# Substitutions in a Nanobody Against a Helix-Turn-Helix Protein

The target is a helix-turn-helix DNA-binding domain protein from Fromanvirus; the sequence shown may be one domain of it.

Target sequence: MKVEKDVYGGWTIEMVWGDDLQGGPVTLTVRPTDPDNPPRGGISQTVLREINFTEAASSVRTVSSLYEGWEETLRSLSESSRLTDDYLTVLSAVYSDFTSKGGKKPLEHLQEITGKSNAAVKSHLWQATRRGLLARSPGRRSGSLTAKGEGILFELKLDK

Starting nanobody, numbered sequentially along the chain: QVQLVESGGGLVQAGGSLRLSCAASRRDSREFIFAWFRQAPGKEREFVAKIYWQVVQKTYGDSVKGRFTISRDNAEYLVYLQMDSLKPEDTAVYYCAALILIRDENGNKFENYWGQGTQVTVSS

Computed backbone of the complex, before any changes:
């Protein structure tokens, strides 16, 4: 994951994170914002002091904040018997957020919010995958929203 | 406060290209998420593309992947949508939208903003 930020003096800073988004970047690049008109004197200590890894890490964590705070919306959407794309997307977002934070027993967590059976929650997550809303990751994480799912989630947040 | 103003819409023949622009006033340079949506008459609004301002991460809707490119100009506070290989099915009003994460004493919240829209018409 990369962050770009313009700093005073006509420089652009690019920072790249590895897998640990809670720590600092693993790569830092400083380049002229306009490659045809680089600032006189080159990179200075003042430019380096403008770099704020805490601020940049905060921007990276903003990506995850879109997945937070959907539990009441999920509860409301669960009141309908219809398996809407909105419901399946929000269900998948709560699932993804819970598991990404090390949550145990994600199906029980979803049952508590939705009031639905274990079999129903499993079926609904499978339907979210089948509709191209949820992508399952082999290995460490159980899944994340697809581009389609993120678009729906983003739009739902825009409407609130 | 943020205001979003789209431009660059118009009429183009199938197979052609068009570039949309969204001008934004920044409130906080760290925490903007910008997106393009589109809506054709009688159809539901459709996600087109999303970019996180500070994070080089872009996502696209399936119908436009490989043909459309979202990008930004840091210095001018502009978001672009480059639309190539246009089809009649791309005819719609295109909207720029933004979520801005605000941190205050009550916690994190997103403020939301929509542009007015710009018409894109692709003739066969």
């Amino acid at each position: 994951m990369k962050v770009e930020k313009d700093v005073y003096g006509g420089w652009t800073i690019e920072m790249v994170w590895g897998d640990d988004l809670q720590g600092g970047p693993v790569t830092l690049t400083v380049r002229p914002t306009d490659p045809d008109n680089p600032p006189r004197g080159g990179i200075s200590q003042t430019v380096l002091r403008e770099i704020n890894f805490t601020e940049a890490a905060s921007s990276v964590r903003t990506v995850s904040s879109l997945y937070e705070g959907w539990e009441e919306t999920l509860r409301s959407l669960s009141e309908s018997s219809r398996l809407t794309d909105d419901y399946l997307t929000v269900l998948s977002a709560v699932y993804s957020d819970f598991t990404s934070k090390g949550g145990k027993k994600p199906l029980e967590h979803l049952q508590e919010i939705t009031g639905k059976s274990n079999a129903a929650v499993k079926s609904h997550l499978w339907q979210a995958t089948r509709r191209g809303l949820l992508a399952r990751s082999p290995g460490r994480r159980s899944g994340s929203l697809t581009a389609k799912g993120e678009g729906i989630l983003f739009e739902l947040k825009l409407d609130k | 406060q943020v205001q979003l103003v789209e431009s660059g819409g118009g009429l183009v023949q199938a197979g052609g290209s068009l570039r949309l622009s969204c001008a934004a006033s920044r409130r906080d340079s760290r925490e903007f998420i910008f997106a393009w949506f589109r809506q054709a008459p009688g159809k539901e609004r459709e996600f087109v593309a999303k970019i996180y301002w500070q994070v080089v991460q872009k996502t696209y809707g399936d119908s436009v992947k490989g043909r459309f490119t979202i990008s930004r100009d840091n210095a001018e506070y502009l978001v672009y949508l480059q639309m190539d290989s246009l089809k009649p099915e791309d005819t719609a009003v295109y909207y720029c939208a933004a979520l801005i994460l605000i941190r205050d004493e009550n916690g994190n919240k997103f403020e939301n903003y929509w542009g007015q829209g710009t018409q894109v018409t692709v003739s066969s």

The structures and effects described here are computed by a structure prediction model, not measured, and may not reflect real binding.

## Trial 1: Asn112→Met

The reference, meaning the best design so far, is at first the starting nanobody. Asn112 sits in its CDR3, where the side chain hydrogen-bonds to the backbone of the target's Leu158 and also packs against that residue. The substitution puts methionine there.

On the matter of Asn112→Met, binding is predicted to suffer badly, and the reference stays as it was. The model no longer places the binder with confidence, so no new contacts can be read. A likely reason is that methionine, though similar in length, cannot replace the hydrogen bond of the asparagine side chain.

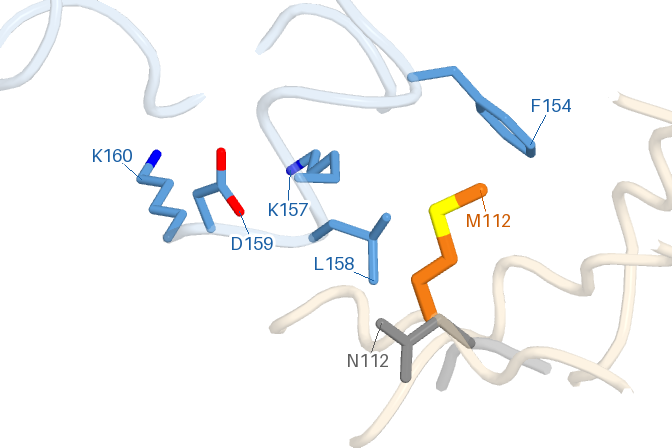
Close-up of Asn112→Met, with the old side chain in gray, the new one in orange and the target's residues, including Lys157, Leu158 and Lys160, in blue. Throughout, dashed lines are the polar contacts of just the one model drawn; some don't hold up in repeat predictions, and the text doesn't count them.

## Trial 2: Lys50→Tyr

Lys50 lies in CDR2. In the reference it forms a salt bridge with the target's Glu150 and packs on the target's Phe154. Here it becomes tyrosine.

Relative to the reference, Lys50→Tyr is not expected to alter the association with the target appreciably, so lysine is kept. Tyr50 exchanges the salt bridge for a hydrogen bond to Glu150 and packs on both Glu150 and Phe154. Tyrosine probably compensates for the lost charge with its hydroxyl group and aromatic ring.

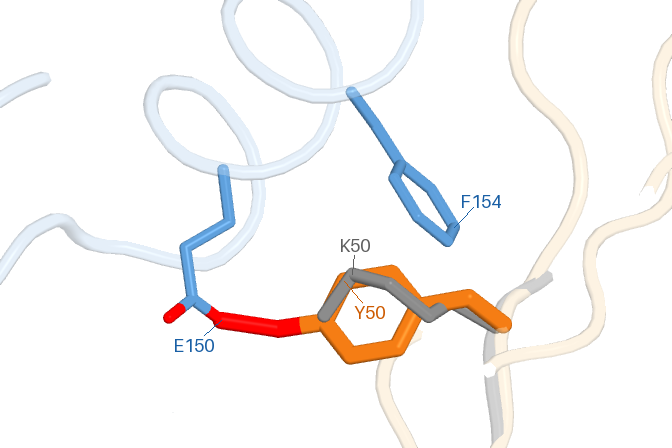
Close-up of Lys50→Tyr near the target's Glu150 and Phe154, with the old binder laid onto the new pose.

## Trial 3: Ile33→Thr + Leu99→Ile

Two substitutions are made together. Ile33, in CDR1, packs on the target's Phe154. Leu99, in CDR3, packs on Phe154, Lys157 and Leu158 of the target.

Relative to the reference, the pair makes the nanobody a better predicted binder of the target, and both changes are carried forward. Thr33 and Ile99 keep all the old contacts, and each adds packing on the target's Leu66. Binder residue Tyr52 now reaches Leu66 too, while the Asn112 side chain shifts its hydrogen bond from the backbone of Leu158 to that of Lys157. The added nonpolar contact around Leu66 may explain the gain, but the trial cannot say which substitution matters more.

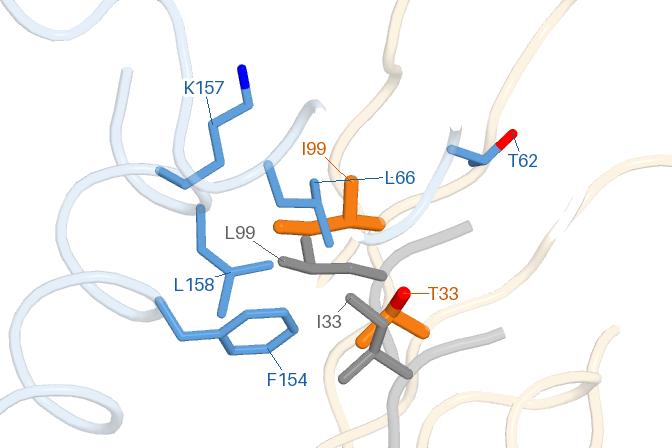
Close-up of Ile33→Thr and Leu99→Ile, with the target's Leu66, Phe154, Lys157 and Leu158 among the residues drawn.

## Trial 4: Lys50→Asp + Leu101→Pro

Lys50 still bridges to the target's Glu150 and packs on Phe154. Leu101, in CDR3, packs on the target's Thr62. Aspartate replaces the first and proline the second.

The Lys50→Asp + Leu101→Pro variant is likely to bind the target far less avidly than the reference, which is retained. Neither new residue has a position the model is confident about. Aspartate would bring a negative charge towards Glu150, which is also negative, and proline restricts the backbone of a loop. Either could be harmful, and the trial does not separate them.

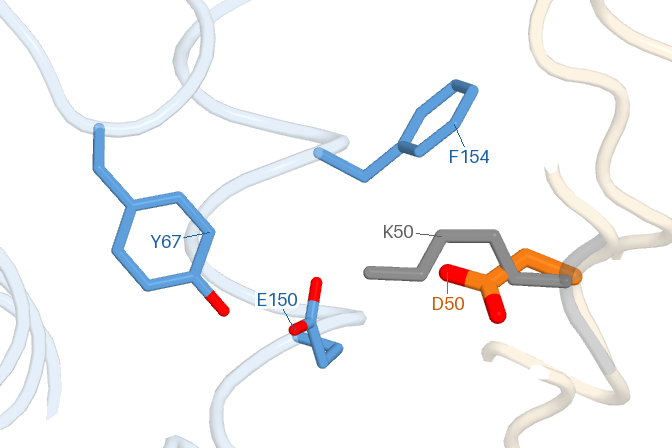
Close-up of Lys50→Asp, with the target's Tyr67, Glu150 and Phe154 drawn.

## Trial 5: Gln54→Asp

Gln54 is in CDR2. It lies near the target's Val3, Glu4, Glu55 and Ser59 but makes only marginal contact with them. Aspartate takes its place.

On the matter of Gln54→Asp, binding is predicted to improve, and Asp54 joins the reference. The new side chain forms a salt bridge with the target's Lys5, packs on it, and hydrogen-bonds to Ser59, while the backbones of Asp54 and the target's Glu4 are also hydrogen-bonded. The attraction between opposite charges at Asp54 and Lys5 is a plausible source of the gain.

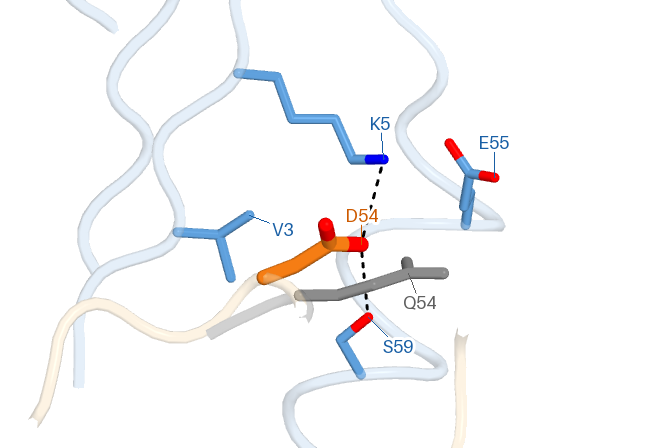
Close-up of Gln54→Asp, with the target's Val3, Lys5, Glu55 and Ser59 drawn.

## Trial 6: Ala98→Phe

Ala98 is a small CDR3 residue that only grazes the target's Leu158. The substitution gives it a large aromatic side chain.

Relative to the reference, Ala98→Phe is predicted to weaken the association with the target severely, and alanine stays. Phe98 touches the target no more than alanine did. Elsewhere, the binder's Phe32 gains packing on the target's Thr62, Val63 and Leu66, but Thr59 loses its hydrogen bond to Glu150. These contacts do not fully explain so large a drop; the bulk of phenylalanine may disturb the loop itself.

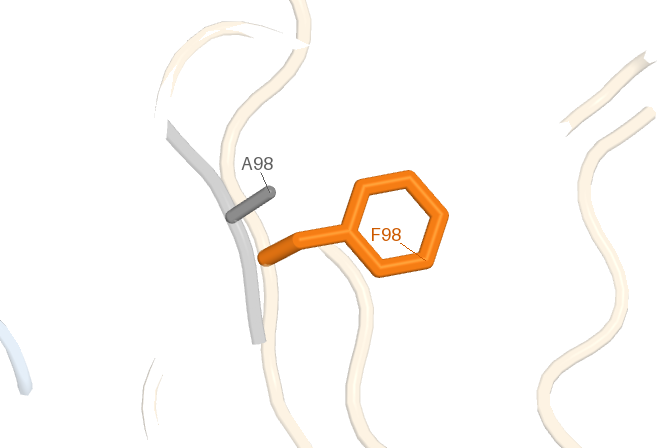
Close-up of Ala98→Phe, with no target residue near enough to be drawn.

## Trial 7: Asn112→Tyr

Asn112 is tried again, now with its side chain hydrogen-bonded to the backbone of the target's Lys157 and packed on Leu158. The replacement is tyrosine.

Relative to the reference, Asn112→Tyr makes the nanobody a far poorer predicted binder of the target, so asparagine remains. Tyr112 packs on Lys157 and Leu158, but the hydrogen bond is gone. Nearby, Arg45 loses its salt bridge with the target's Asp159, Thr59 its hydrogen bond to Glu150, and Ile99 its packing on Lys157; Glu31 gains packing on Thr62. Tyrosine is probably too large to fit here without disturbing its neighbors.

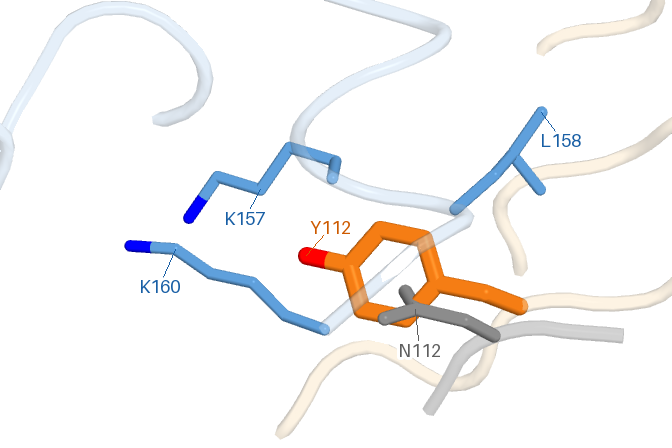
Close-up of Asn112→Tyr, with the target's Lys157, Leu158 and Lys160 drawn.

## Trial 8: Ile99→Asn

Ile99, in CDR3, packs on four target residues: Leu66, Phe154, Lys157 and Leu158. The substitution replaces this nonpolar side chain with a polar one.

The Ile99→Asn variant is likely to bind the target far less avidly than the reference, which keeps isoleucine. Asn99 packs only on Phe154, and the whole pose shifts. Phe37 loses its packing on Leu158, Arg45 its salt bridge with Asp159, and Thr59 its hydrogen bond to Glu150, while Ala97 gains contact with Phe154. A polar amide is presumably a poor match for this largely nonpolar patch.

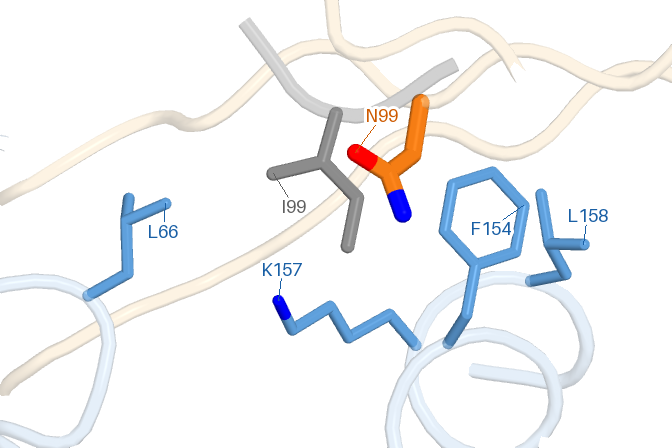
Close-up of Ile99→Asn, with the target's Leu66, Phe154, Lys157 and Leu158 drawn.

## Trial 9: Tyr52→Met

Tyr52, in CDR2, packs on the target's Val63 and Leu66. Methionine is also able to pack, but has no aromatic ring.

On the matter of Tyr52→Met, binding is predicted to suffer, and tyrosine is kept. Met52 still packs on Val63 but loses Leu66. The flexible, narrower side chain probably covers this nonpolar surface less well than a ring.

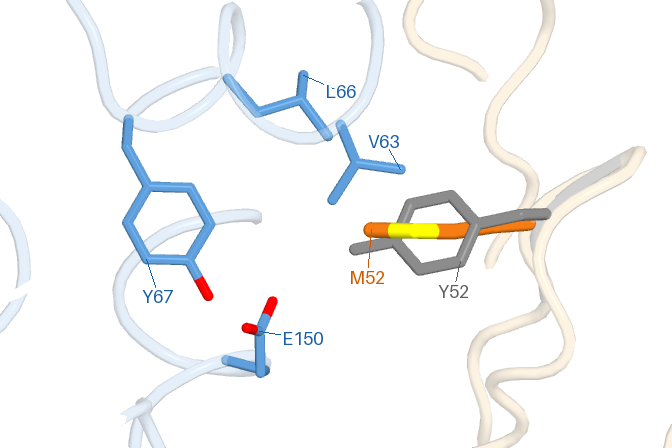
Close-up of Tyr52→Met, with Val63, Leu66, Tyr67 and Glu150 of the target drawn.

## Trial 10: Tyr52→Trp

The same CDR2 position is tested with a larger aromatic residue. The reference still has Tyr52 packed on the target's Val63 and Leu66.

Relative to the reference, Tyr52→Trp is not expected to alter the association with the target noticeably, and the reference does not change. Trp52 packs on the same two residues. The likely reason is that either aromatic side chain can cover them.

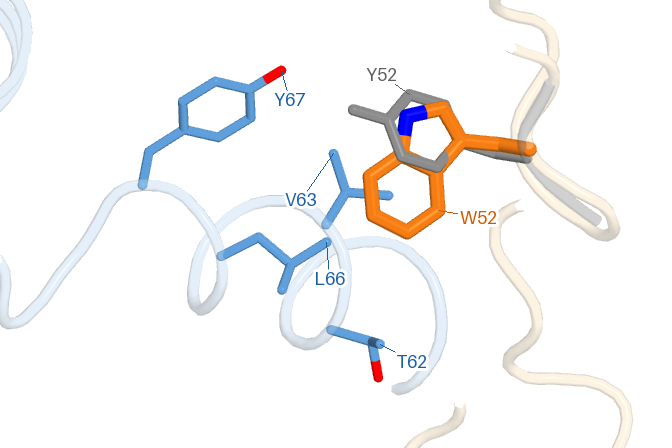
Close-up of Tyr52→Trp, with the target's Thr62, Val63, Leu66 and Tyr67 drawn.

## Trial 11: Asp54→Leu

Asp54, carried forward from trial 5, has its salt bridge and packing with the target's Lys5, its hydrogen bond to Ser59 and its backbone pairing with Glu4. Leucine removes the charge.

Relative to the reference, Asp54→Leu makes the nanobody a better predicted binder of the target, and Leu54 is carried forward. It packs on the target's Val3, Lys5, Glu55 and Ser59 and keeps the backbone hydrogen bond with Glu4. Binder residue Glu31 now hydrogen-bonds to Ser59 and packs on it, and Val55 packs on Val60. Broader nonpolar packing apparently outweighs the lost salt bridge.

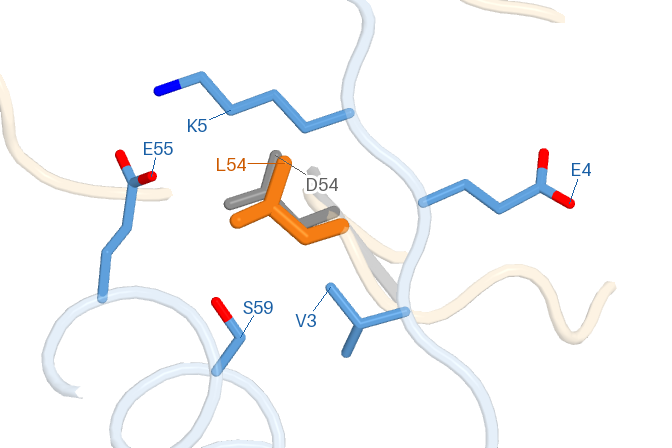
Close-up of Asp54→Leu, with the target's Val3, Glu4, Lys5, Glu55 and Ser59 drawn.

## Trial 12: Thr33→Tyr + Asn112→Thr

Thr33, in CDR1, packs on the target's Phe154. The side chain of Asn112 hydrogen-bonds to the backbones of Lys157 and Lys160 and packs on Leu158. Both residues are replaced at once.

The Thr33→Tyr + Asn112→Thr variant is likely to bind the target far less avidly than the reference, which stands. Tyr33 still packs on Phe154 and Thr112 on Leu158, but the hydrogen bonds from position 112 disappear. Glu31 also loses its contacts with Ser59, and Arg45 its packing on Glu155. Threonine's shorter side chain may not reach the target's backbone, though the share due to Tyr33 is unknown.

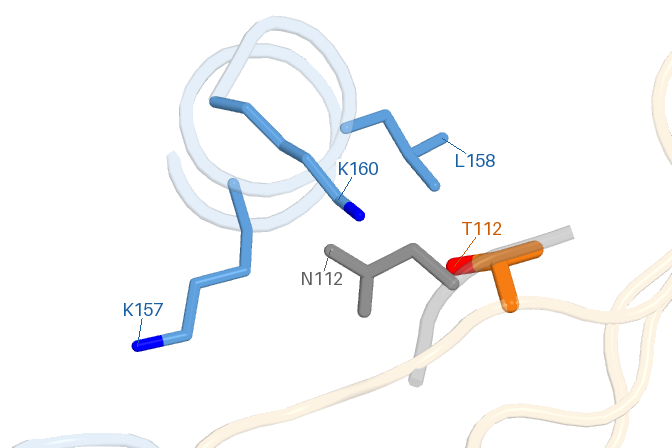
Close-up of Asn112→Thr, with the target's Lys157, Leu158 and Lys160 drawn.

## Trial 13: Thr33→Phe + Arg103→Trp

Thr33 again packs on Phe154. Arg103, in CDR3, hydrogen-bonds through its side chain to Ser58, including its backbone, and to Thr62, although it also lies near the target's likewise positive Arg61. Two aromatic residues are introduced.

On the matter of Thr33→Phe + Arg103→Trp, binding is predicted to suffer, and neither change is kept. Phe33 packs on Thr62, Val63 and Leu66 instead of Phe154, whereas Trp103 holds no steady contact. Leu54 also loses Val3, and Phe110 loses Ser65. Tryptophan cannot reproduce arginine's several hydrogen bonds, a likely part of the cost, but the two effects remain entangled.

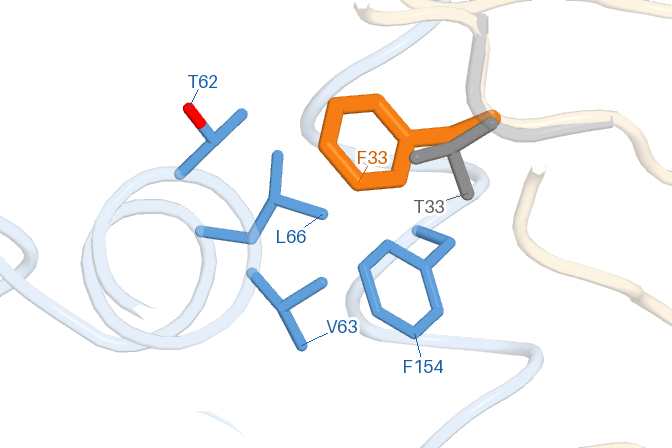
Close-up of Thr33→Phe, with the target's Thr62, Val63, Leu66 and Phe154 drawn.

## Trial 14: Val56→Gly

Val56, in CDR2, pairs with the target's Lys2 through a backbone-to-backbone hydrogen bond, and its side chain packs on Lys2, Val3 and Glu4. Glycine strips that side chain away.

Relative to the reference, Val56→Gly is predicted to weaken the association with the target drastically, so valine stays. Gly56 keeps no steady contact, and even the backbone hydrogen bond is lost. Glu31 lets go of Ser59, and Lys50 loses a hydrogen bond to Tyr67. Glycine's lack of a side chain and greater flexibility probably loosen this edge of the interface.

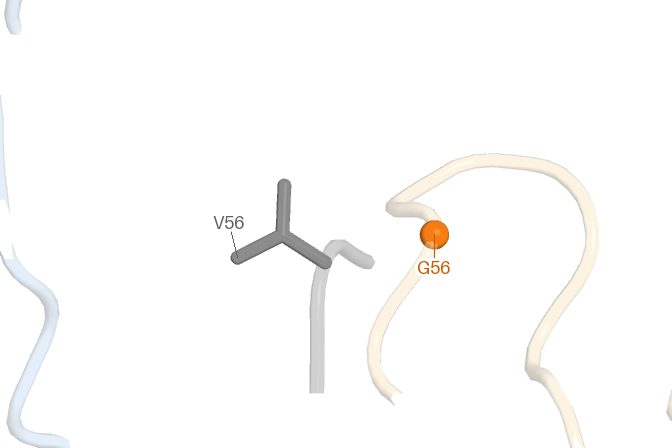
Close-up of Val56→Gly, with the old binder laid onto the new pose and no target residue near enough to be drawn.

## Trial 15: Tyr52→Trp

This substitution returns in a changed setting: with Leu54 in place, Tyr52 packs on the target's Val63 and Leu66 and also hydrogen-bonds to Tyr67.

Relative to the reference, Tyr52→Trp now makes the nanobody a poorer predicted binder of the target, and tyrosine is retained. Trp52 packs on Thr62, Val63 and Leu66 but lacks the bond to Tyr67. Lys50 loses its own hydrogen bond to Tyr67, and Leu54 its packing on Val3. New contacts from Arg72 to Glu4 and from Asn74 to Lys5 and Asp6 do not appear to compensate. The lost hydrogen bonds may explain why tryptophan is no longer an even exchange.

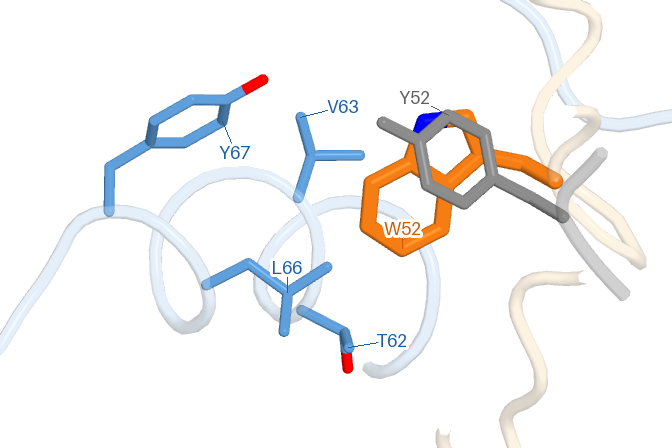
Close-up of Tyr52→Trp in the later reference, with the target's Thr62, Val63, Leu66 and Tyr67 drawn.

## The best design and what this target wants

The overall best is the reference from trial 11, which carries Ile33→Thr, Leu99→Ile and Gln54→Leu and is predicted to bind far better than the starting nanobody.

Final sequence: QVQLVESGGGLVQAGGSLRLSCAASRRDSREFTFAWFRQAPGKEREFVAKIYWLVVQKTYGDSVKGRFTISRDNAEYLVYLQMDSLKPEDTAVYYCAAIILIRDENGNKFENYWGQGTQVTVSS

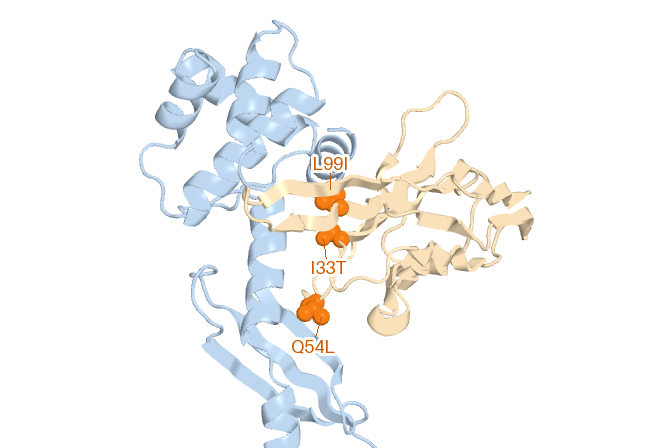
The whole final complex, with the target in pale blue, the binder in pale orange and the side chains that differ from the start as orange spheres.

The predictions favor a binder that covers the target's nonpolar helical surface around Val63, Leu66, Phe154 and Leu158 while satisfying the polar groups at its edges. Position 99 wants a branched nonpolar side chain; asparagine there is costly. Position 52 wants an aromatic residue, with tyrosine preferred once it can bond to Tyr67.

Position 112 favors asparagine, whose side chain bonds to the target's backbone: methionine and tyrosine each fail alone, and threonine fails in a pair. At position 54, which faces the target's first strand, aspartate improves on glutamine and leucine improves on aspartate, so nonpolar reach seems to count for more than charge. Neighboring Val56 needs its side chain.

Position 50 accepts lysine or tyrosine, both of which can engage Glu150; a negative charge there looks unwise, though aspartate was tried only alongside proline. Threonine at 33 and arginine at 103 are sensible to keep, but their evidence comes from paired substitutions. Finally, a small residue at 98 is favored, since bulk there brings no new contact with the target.